The target was an amino acid ABC transporter substrate-binding protein from Alphaproteobacteria.

Target sequence: MKKLKKYFFWLVFTAFSLCVLNPLQAADYKVAVTLSSVPFSYKNDQGQLVGFNVDIAQEICKRLKVSCEIIPIRFSNILTKVHQAEIDFALSNMLKTPERLAKAAFTIPYWRSTSSFVGPVEYSFGSIKRVIATEKICAVQTSRQLGYLQNKSIADERLVVTKTGNDTIAAMKEGRCTLYLLPTMQSFSFLQSDAGRGYGYLGKPIFDKGLGGDVHMIVRPDRPELLKQINDVLKSIIEDGTHNEITKRYFPIGIL

Starting minibinder: MKEKEKKKLKKVLKKALKEQKEEGFVPSNEQEIKIDDKTIVVWLYKLKGKREATVWIDDDDDDPFVSYEMTDDVDSDADIIVDALLP

Predicted structure:
Amino acid sequence: MKKLKKYFFWLVFTAFSLCVLNPLQAADYKVAVTLSSVPFSYKNDQGQLVGFNVDIAQEICKRLKVSCEIIPIRFSNILTKVHQAEIDFALSNMLKTPERLAKAAFTIPYWRSTSSFVGPVEYSFGSIKRVIATEKICAVQTSRQLGYLQNKSIADERLVVTKTGNDTIAAMKEGRCTLYLLPTMQSFSFLQSDAGRGYGYLGKPIFDKGLGGDVHMIVRPDRPELLKQINDVLKSIIEDGTHNEITKRYFPIGIL
Amino acid sequence: MKEKEKKKLKKVLKKALKEQKEEGFVPSNEQEIKIDDKTIVVWLYKLKGKREATVWIDDDDDDPFVSYEMTDDVDSDADIIVDALLP
């Protein structure tokens, strides 16, 4: 009895030690968000990845009962990485196009976007045609906004191509361009900040010409069951009001 | 002709500015004003402690516009916006 109690205690201690040694496991999914895209995906003052798209991604993964690694990636790289199955799905504010549909599956929409010019308020009494004819303009590499500007016969030396939305805003503030074209809501947080003083939206928000519409998540094309699971969860997030709760954290207005 | 257009826009703009609520996502289609052969669009939005108006003539070639930081004097704001857009 004393010898058996000693082995039982030793076995319990050994089993407890093995339970404390948790194996490190890779996440079930890799999820991309756009690098430096305030307020959708960005690092806060504490270096933490936060934003509307981060919170939606976390809610999807929670409802799927899976672990996710959420990775900030430059917009220009996201479609390729999803296509190559290096990333399982992405929340990158992507509009649907035939070229993108050839490379990735698209979810149901989870918000609606426009694009807006932003610049110094001294252009408040002019026209976009006049500004486009003479000024340097910033846009993000591989974006629909850059494609739109390229179709306006703007000289290449007047198009300043940037890597992220935050780089675009910084480029304008540094004088590398006079104005920029980004998604409307991406500029809203900047314009509300002290750094946005003296700047404003210039002219109409643009819905057409590929600059507006329904915004989707993209999913690796070889996993149609993952697409279905994400769509089902996204429907529940919208219908039970959780989408609205998340929206109110980042926007003073509704986005759906 | 121009004074008639200004009077119409001023009346509609003053009403919109007085009744402004927080702007929804993509508000421009809700505030179109037809004045003769022109479509004038009013977009009102709220920025940190400020109200902003962006007003444009929907023109395929030029899209003339004004962006204006609103005050508490809606009548004065409306006059300034109309005079800037329809000189």

All structures and binding changes described here were predicted computationally, and none was measured in the laboratory.

## Variant 1: D63W

With D63W, predicted binding was about the same as for the starting design, which remained the baseline. Asp63, in a binder loop, had formed a salt bridge with target Lys204. Tryptophan still touched that lysine but could not pair with its charge. The pose shifted and binder Lys48 gained a salt bridge to target Asp194, which may have offset the loss.

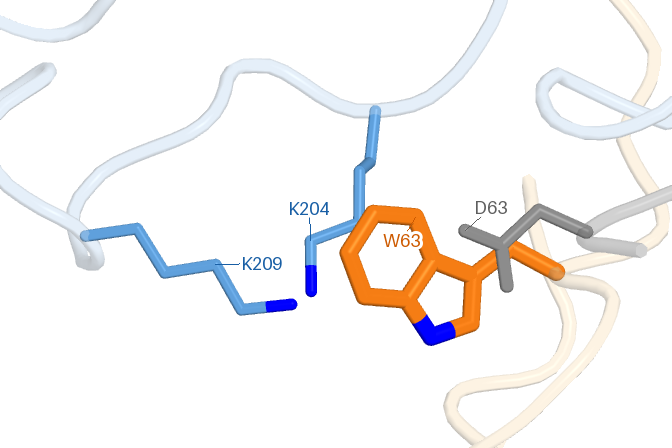
D63W is shown near target Lys204 and Lys209, with the old side chain gray, the new one orange and target residues blue. In every panel, a dashed line is a polar contact in that particular model; some don't hold up in repeat predictions, and the text doesn't count them.

## Variant 2: L47E and D62Y

The variant carrying L47E and D62Y was predicted to bind far worse. Leu47, on the binder's second strand, had rested against target Phe188, Leu191 and Gln192, while loop residue Asp62 hydrogen-bonded to target Ser127. A carboxylate would suit the largely nonpolar leucine site poorly, but no reliable pose emerged, and the two effects could not be separated.

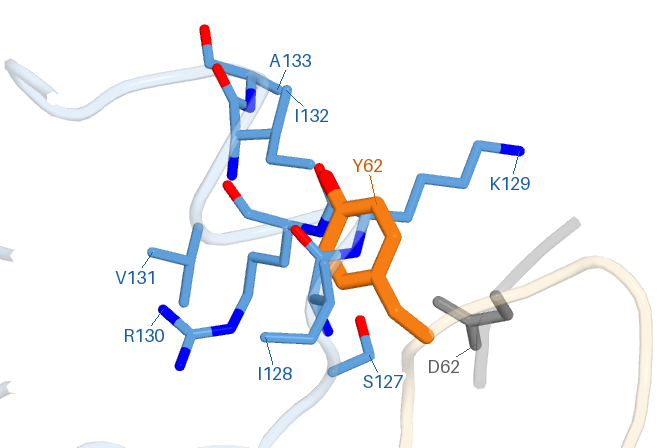
D62Y is overlaid on the earlier pose, near target Ser127, Lys129 and Arg130.

## Variant 3: L47V

L47V alone was predicted to bind much worse, leaving the binder's placement uncertain. Valine kept the hydrocarbon character but was shorter, and probably could not reach target Phe188 and Leu191 as leucine had. Hydrophobicity by itself seemed insufficient here.

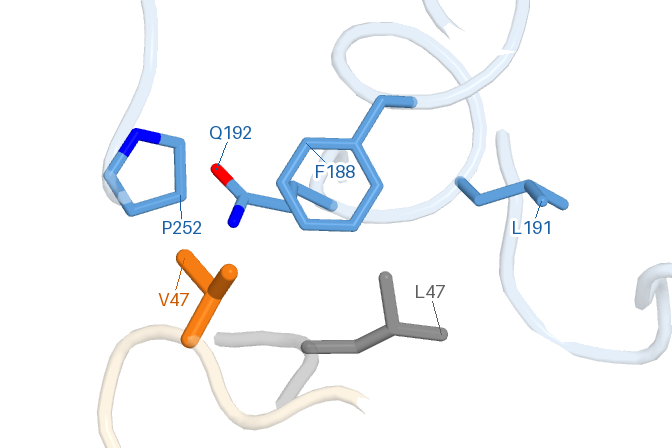
L47V is overlaid on the earlier pose, beside target Phe188, Leu191 and Gln192.

## Variant 4: F25G and T54D

Predicted binding fell sharply with F25G and T54D. The binder's loop residue Phe25 had contacted target Met185 and Ile255, with a backbone hydrogen bond to Gly254. Thr54, on the binder's third strand, had lain against target Gly203. Removing the ring or introducing charge at a close contact could each have been costly, and the variant gave no dependable pose.

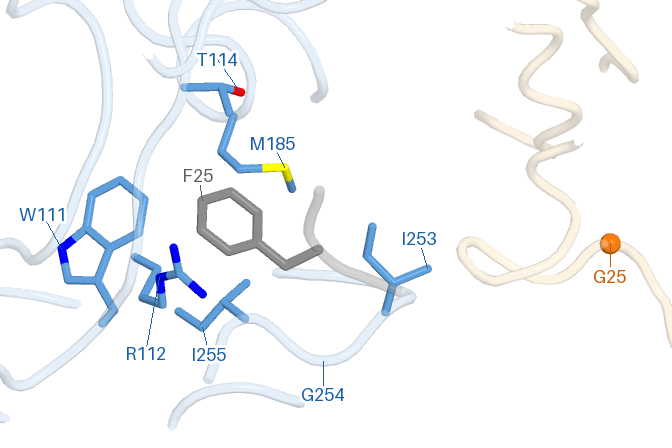
F25G is overlaid on the earlier pose, near target Met185, Gly254 and Ile255.

## Variant 5: Y45F and F65N

Combining Y45F with F65N gave a variant predicted to bind far worse, with no trustworthy pose. Binder Tyr45, on the second strand, had met target Tyr201. Phe65, on the fourth, had nestled among target Tyr123, Ser124, Gly126, Ser127, Ile128, Leu202 and Gly203. Trading that ring for a small polar amide looked more disruptive than losing a tyrosine hydroxyl, although neither mutation was tested alone.

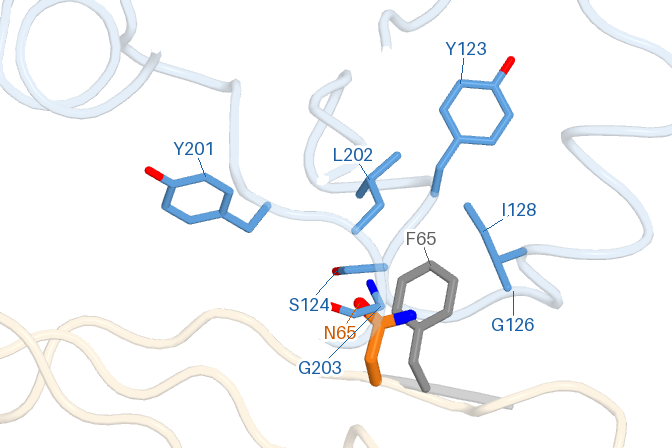
F65N is shown among target Tyr123, Gly126, Ile128 and Leu202.

## Variant 6: L47F

L47F was predicted to bind worse, though less severely than L47V. Its pose was also uncertain. Phenylalanine may have preserved some nonpolar contact with target Phe188 and Leu191, while its broad, flat ring fitted less well than leucine's branched tip.

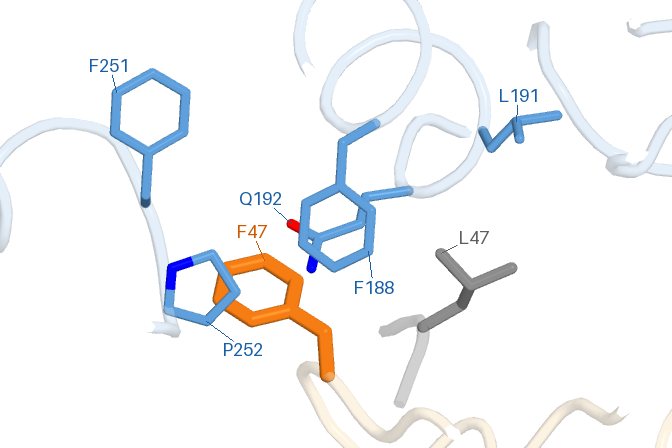
L47F is overlaid on the earlier pose, beside target Phe188, Leu191 and Gln192.

## Variant 7: F65L

On its own, F65L was predicted to bind far worse. Leucine remained hydrophobic, but probably could not cover the surface that the ring had spanned between target Gly126, Ile128 and Leu202. With no reliable pose, this explanation remained an inference.

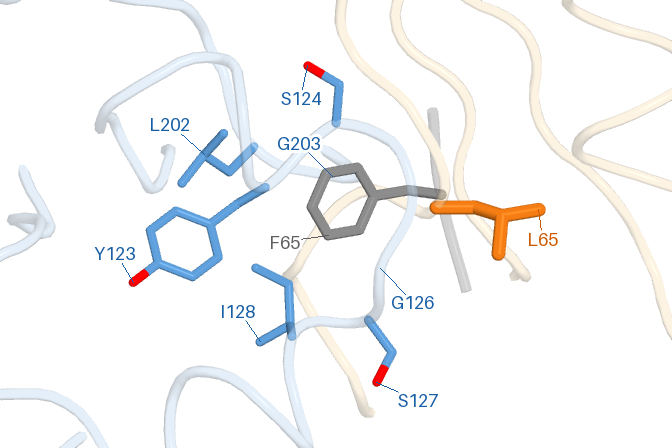
F65L is overlaid on the earlier pose, among target Gly126, Ile128, Leu202 and Gly203.

## Variant 8: E22M and F65L

Pairing E22M with F65L again produced a large drop in predicted binding and an unresolved pose. Glu22, in the binder's first helix, had made no consistent contact with the target. Methionine there did not make up for replacing Phe65, which had been enough to cause such a drop.

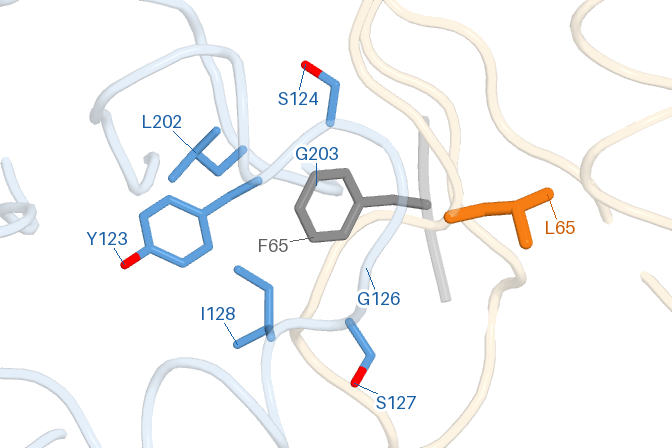
F65L from this variant is overlaid on the earlier pose, near target Tyr123, Ile128 and Leu202.

## Variant 9: K48F and V66Y

K48F with V66Y was predicted to bind much worse. The binder's loop residue Lys48 had touched target Gln192, and Val66, on the fourth strand, had touched target Phe125. The first ring removed a charge beside a polar surface, and the second may have crowded a compact contact. The model was too uncertain to distinguish these possibilities.

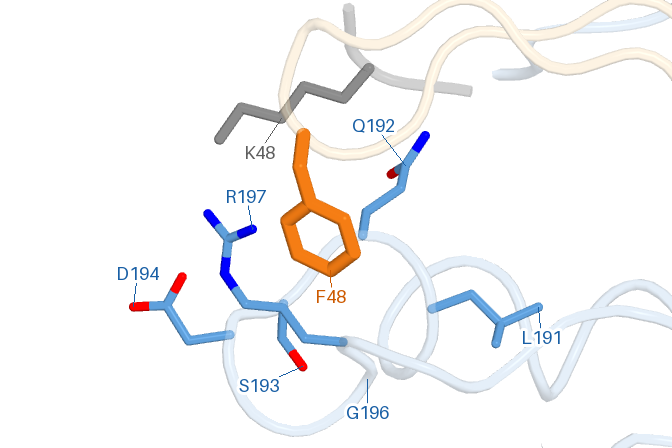
K48F is shown near target Gln192, Asp194 and Arg197.

## Variant 10: W43Y and D62W

The W43Y and D62W variant was also predicted to bind far worse, and could not be placed with confidence. Trp43, on the binder's second strand, had spanned target Thr184, Tyr201 and Pro205, a surface tyrosine might cover less fully. Tryptophan at binder position 62 removed the carboxylate that had bonded to target Ser127. Either change might have been responsible.

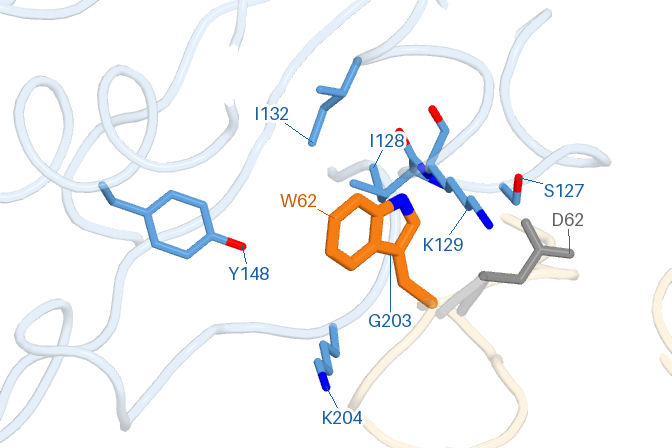
D62W is overlaid on the earlier pose, near target Ser127, Ile128 and Lys129.

## Variant 11: L47H

Predicted binding was much worse with L47H, which yielded no dependable pose. Histidine presumably brought both an unsuitable shape and polar nitrogens to target Phe188 and Leu191. Together with the other replacements, this suggested a site selective for leucine's size, shape and nonpolar character.

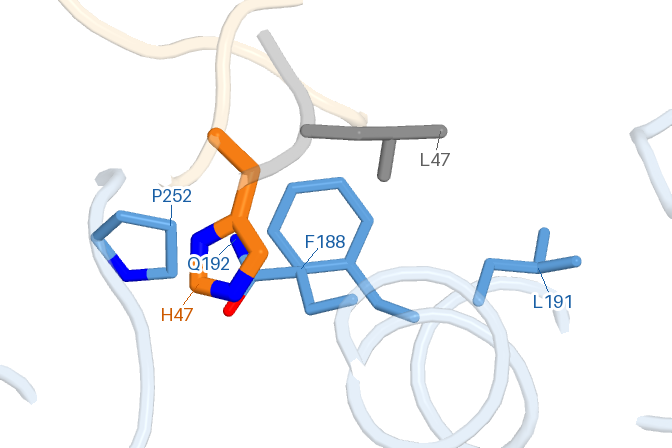
L47H is overlaid on the earlier pose, beside target Phe188, Leu191 and Gln192.

## Variant 12: Y45E

Y45E was predicted to bind far worse. Glutamate replaced the binder's aromatic contact with target Tyr201 with a charged group that is costly to strip of water. That was a plausible cause, although the new pose was unreliable.

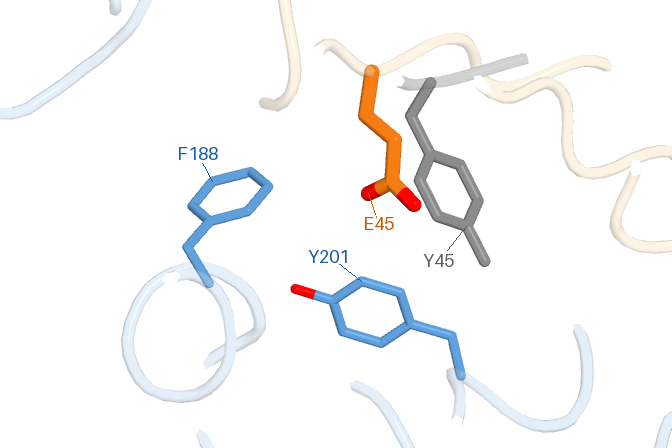
Y45E is shown beside target Phe188 and Tyr201.

## Variant 13: D58L and F65M

Together, D58L and F65M were predicted to bind worse. In a binder loop, Leu58 only grazed target Lys204, where aspartate had formed a salt bridge. Met65 still met target Gly126, Ile128, Leu202 and Gly203, but lost Tyr123, Ser124, Ser127 and the backbone hydrogen bond to Gly126. Its flexible chain may have adapted better than leucine had, though the second mutation clouded that comparison. The starting design was still the baseline.

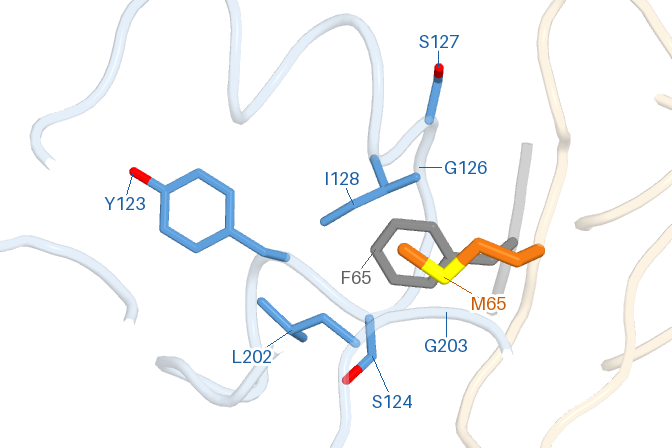
F65M is shown among target Gly126, Ile128, Leu202 and Gly203.

## Variant 14: N29G

N29G was predicted to bind better and became the baseline. Neither residue at this binder loop position touched the target consistently. Elsewhere, binder Lys48 gained a salt bridge to target Asp194, and binder Asp61 and Asp62 gained backbone hydrogen bonds to target Lys129 and Ser127, respectively. Some packing was lost, including binder Phe25 against target Met185. Glycine's flexibility may have let the binder settle differently, but no direct contact explained the gain.

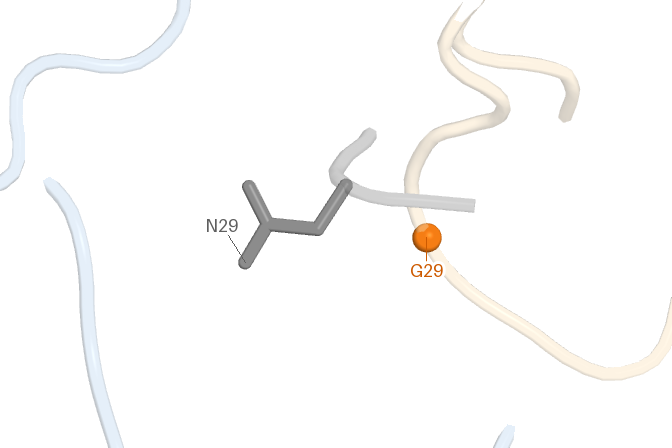
N29G is shown with the old binder overlaid on the new pose and no target residue close enough to draw.

## Variant 15: P64R

Adding P64R gave a variant predicted to bind better still, and it became the baseline. On the binder's fourth strand, proline had only brushed target Gly126, and arginine did little more with Gly126 and Ser127. Neighboring binder Asp63, however, gained a backbone hydrogen bond to target Ile128 and contact with Lys129. Releasing proline's constraint on the backbone may have mattered more than adding charge.

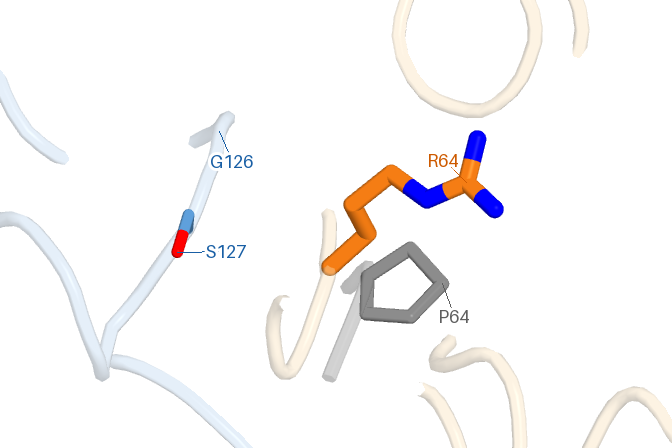
P64R is shown beside target Gly126 and Ser127.

## Variant 16: S67Q

S67Q was predicted to bind worse and was not kept. Ser67, on the binder's fourth strand, had paired its backbone with target Ser124 and hydrogen-bonded to the backbone of target Tyr201. Glutamine kept the pairing and pressed against Ser124, but lost the Tyr201 bond. Its polar group probably extended too far to substitute for the short hydroxyl.

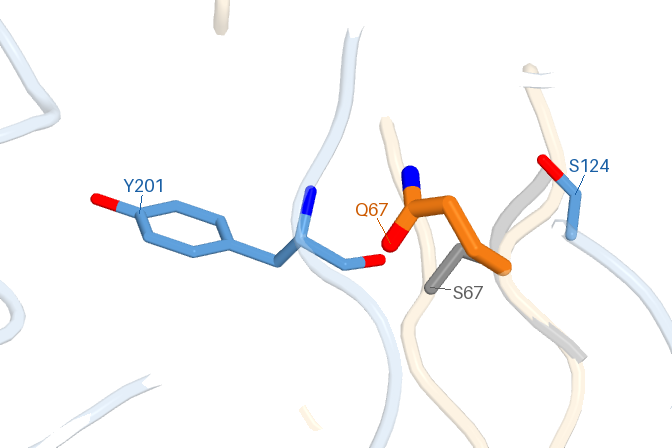
S67Q is shown with target Ser124 and Tyr201.

## Variant 17: I35V and K48R

With I35V and K48R, the design was predicted to bind better, and both mutations were kept. Position 35, on the binder's first strand, made no consistent target contact before or after. Arg48 gave up lysine's salt bridge to target Asp194, but hydrogen-bonded to the backbone of target Leu191 and lay against Arg197 despite their like charges. Binder Pro27 also gained contact with target Asn244 and backbone hydrogen bonds to Ile255 and Leu256. Arginine's longer reach may have helped, but neither mutation was isolated.

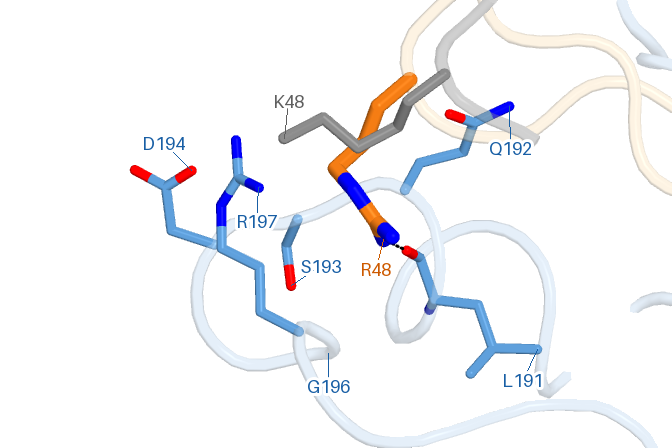
K48R is shown among target Leu191, Gln192, Asp194 and Arg197.

## What the predictions favored

The best design carried N29G, I35V, K48R and P64R. It had a confidently modelled interface and was predicted to bind far better than the starting design.

Final minibinder: MKEKEKKKLKKVLKKALKEQKEEGFVPSGEQEIKVDDKTIVVWLYKLRGKREATVWIDDDDDDRFVSYEMTDDVDSDADIIVDALLP

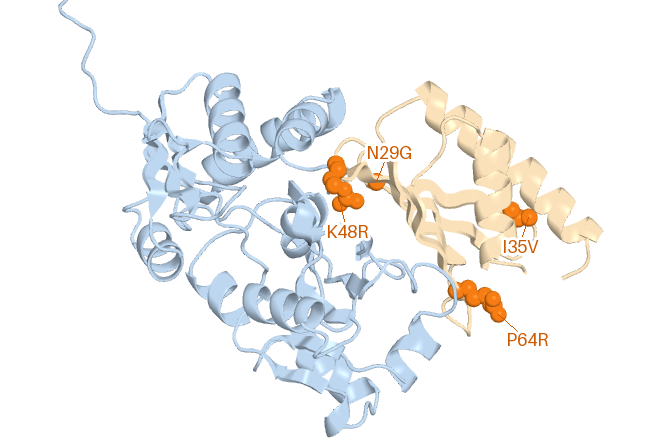
The final complex is shown with the target pale blue, the binder pale orange and side chains that differ from the start as orange spheres.

The predictions most clearly favored three binder side chains: leucine at 47 against target Phe188 and Leu191, phenylalanine at 65 between target Gly126, Ile128 and Leu202, and the tyrosine ring at 45 against target Tyr201. Binder Trp43, Thr54, Val66 and Phe25 added packing, the last ending up beside target Asn244, Thr247 and Ile253, though these four were changed only in pairs of mutations.

Around this core, the predictions favored hydrogen bonds to the target's backbone. These came from a short hydroxyl at binder position 67, arginine at 48, and the binder's own backbone along target Ser124 to Ile128. Glycine at 29 and replacement of Pro64 helped, apparently indirectly, whereas individual salt bridges could be lost without a net predicted penalty. The changes to avoid were polar or charged groups in the nonpolar core, differently shaped hydrophobic residues at 47 and 65, and a longer side chain at 67.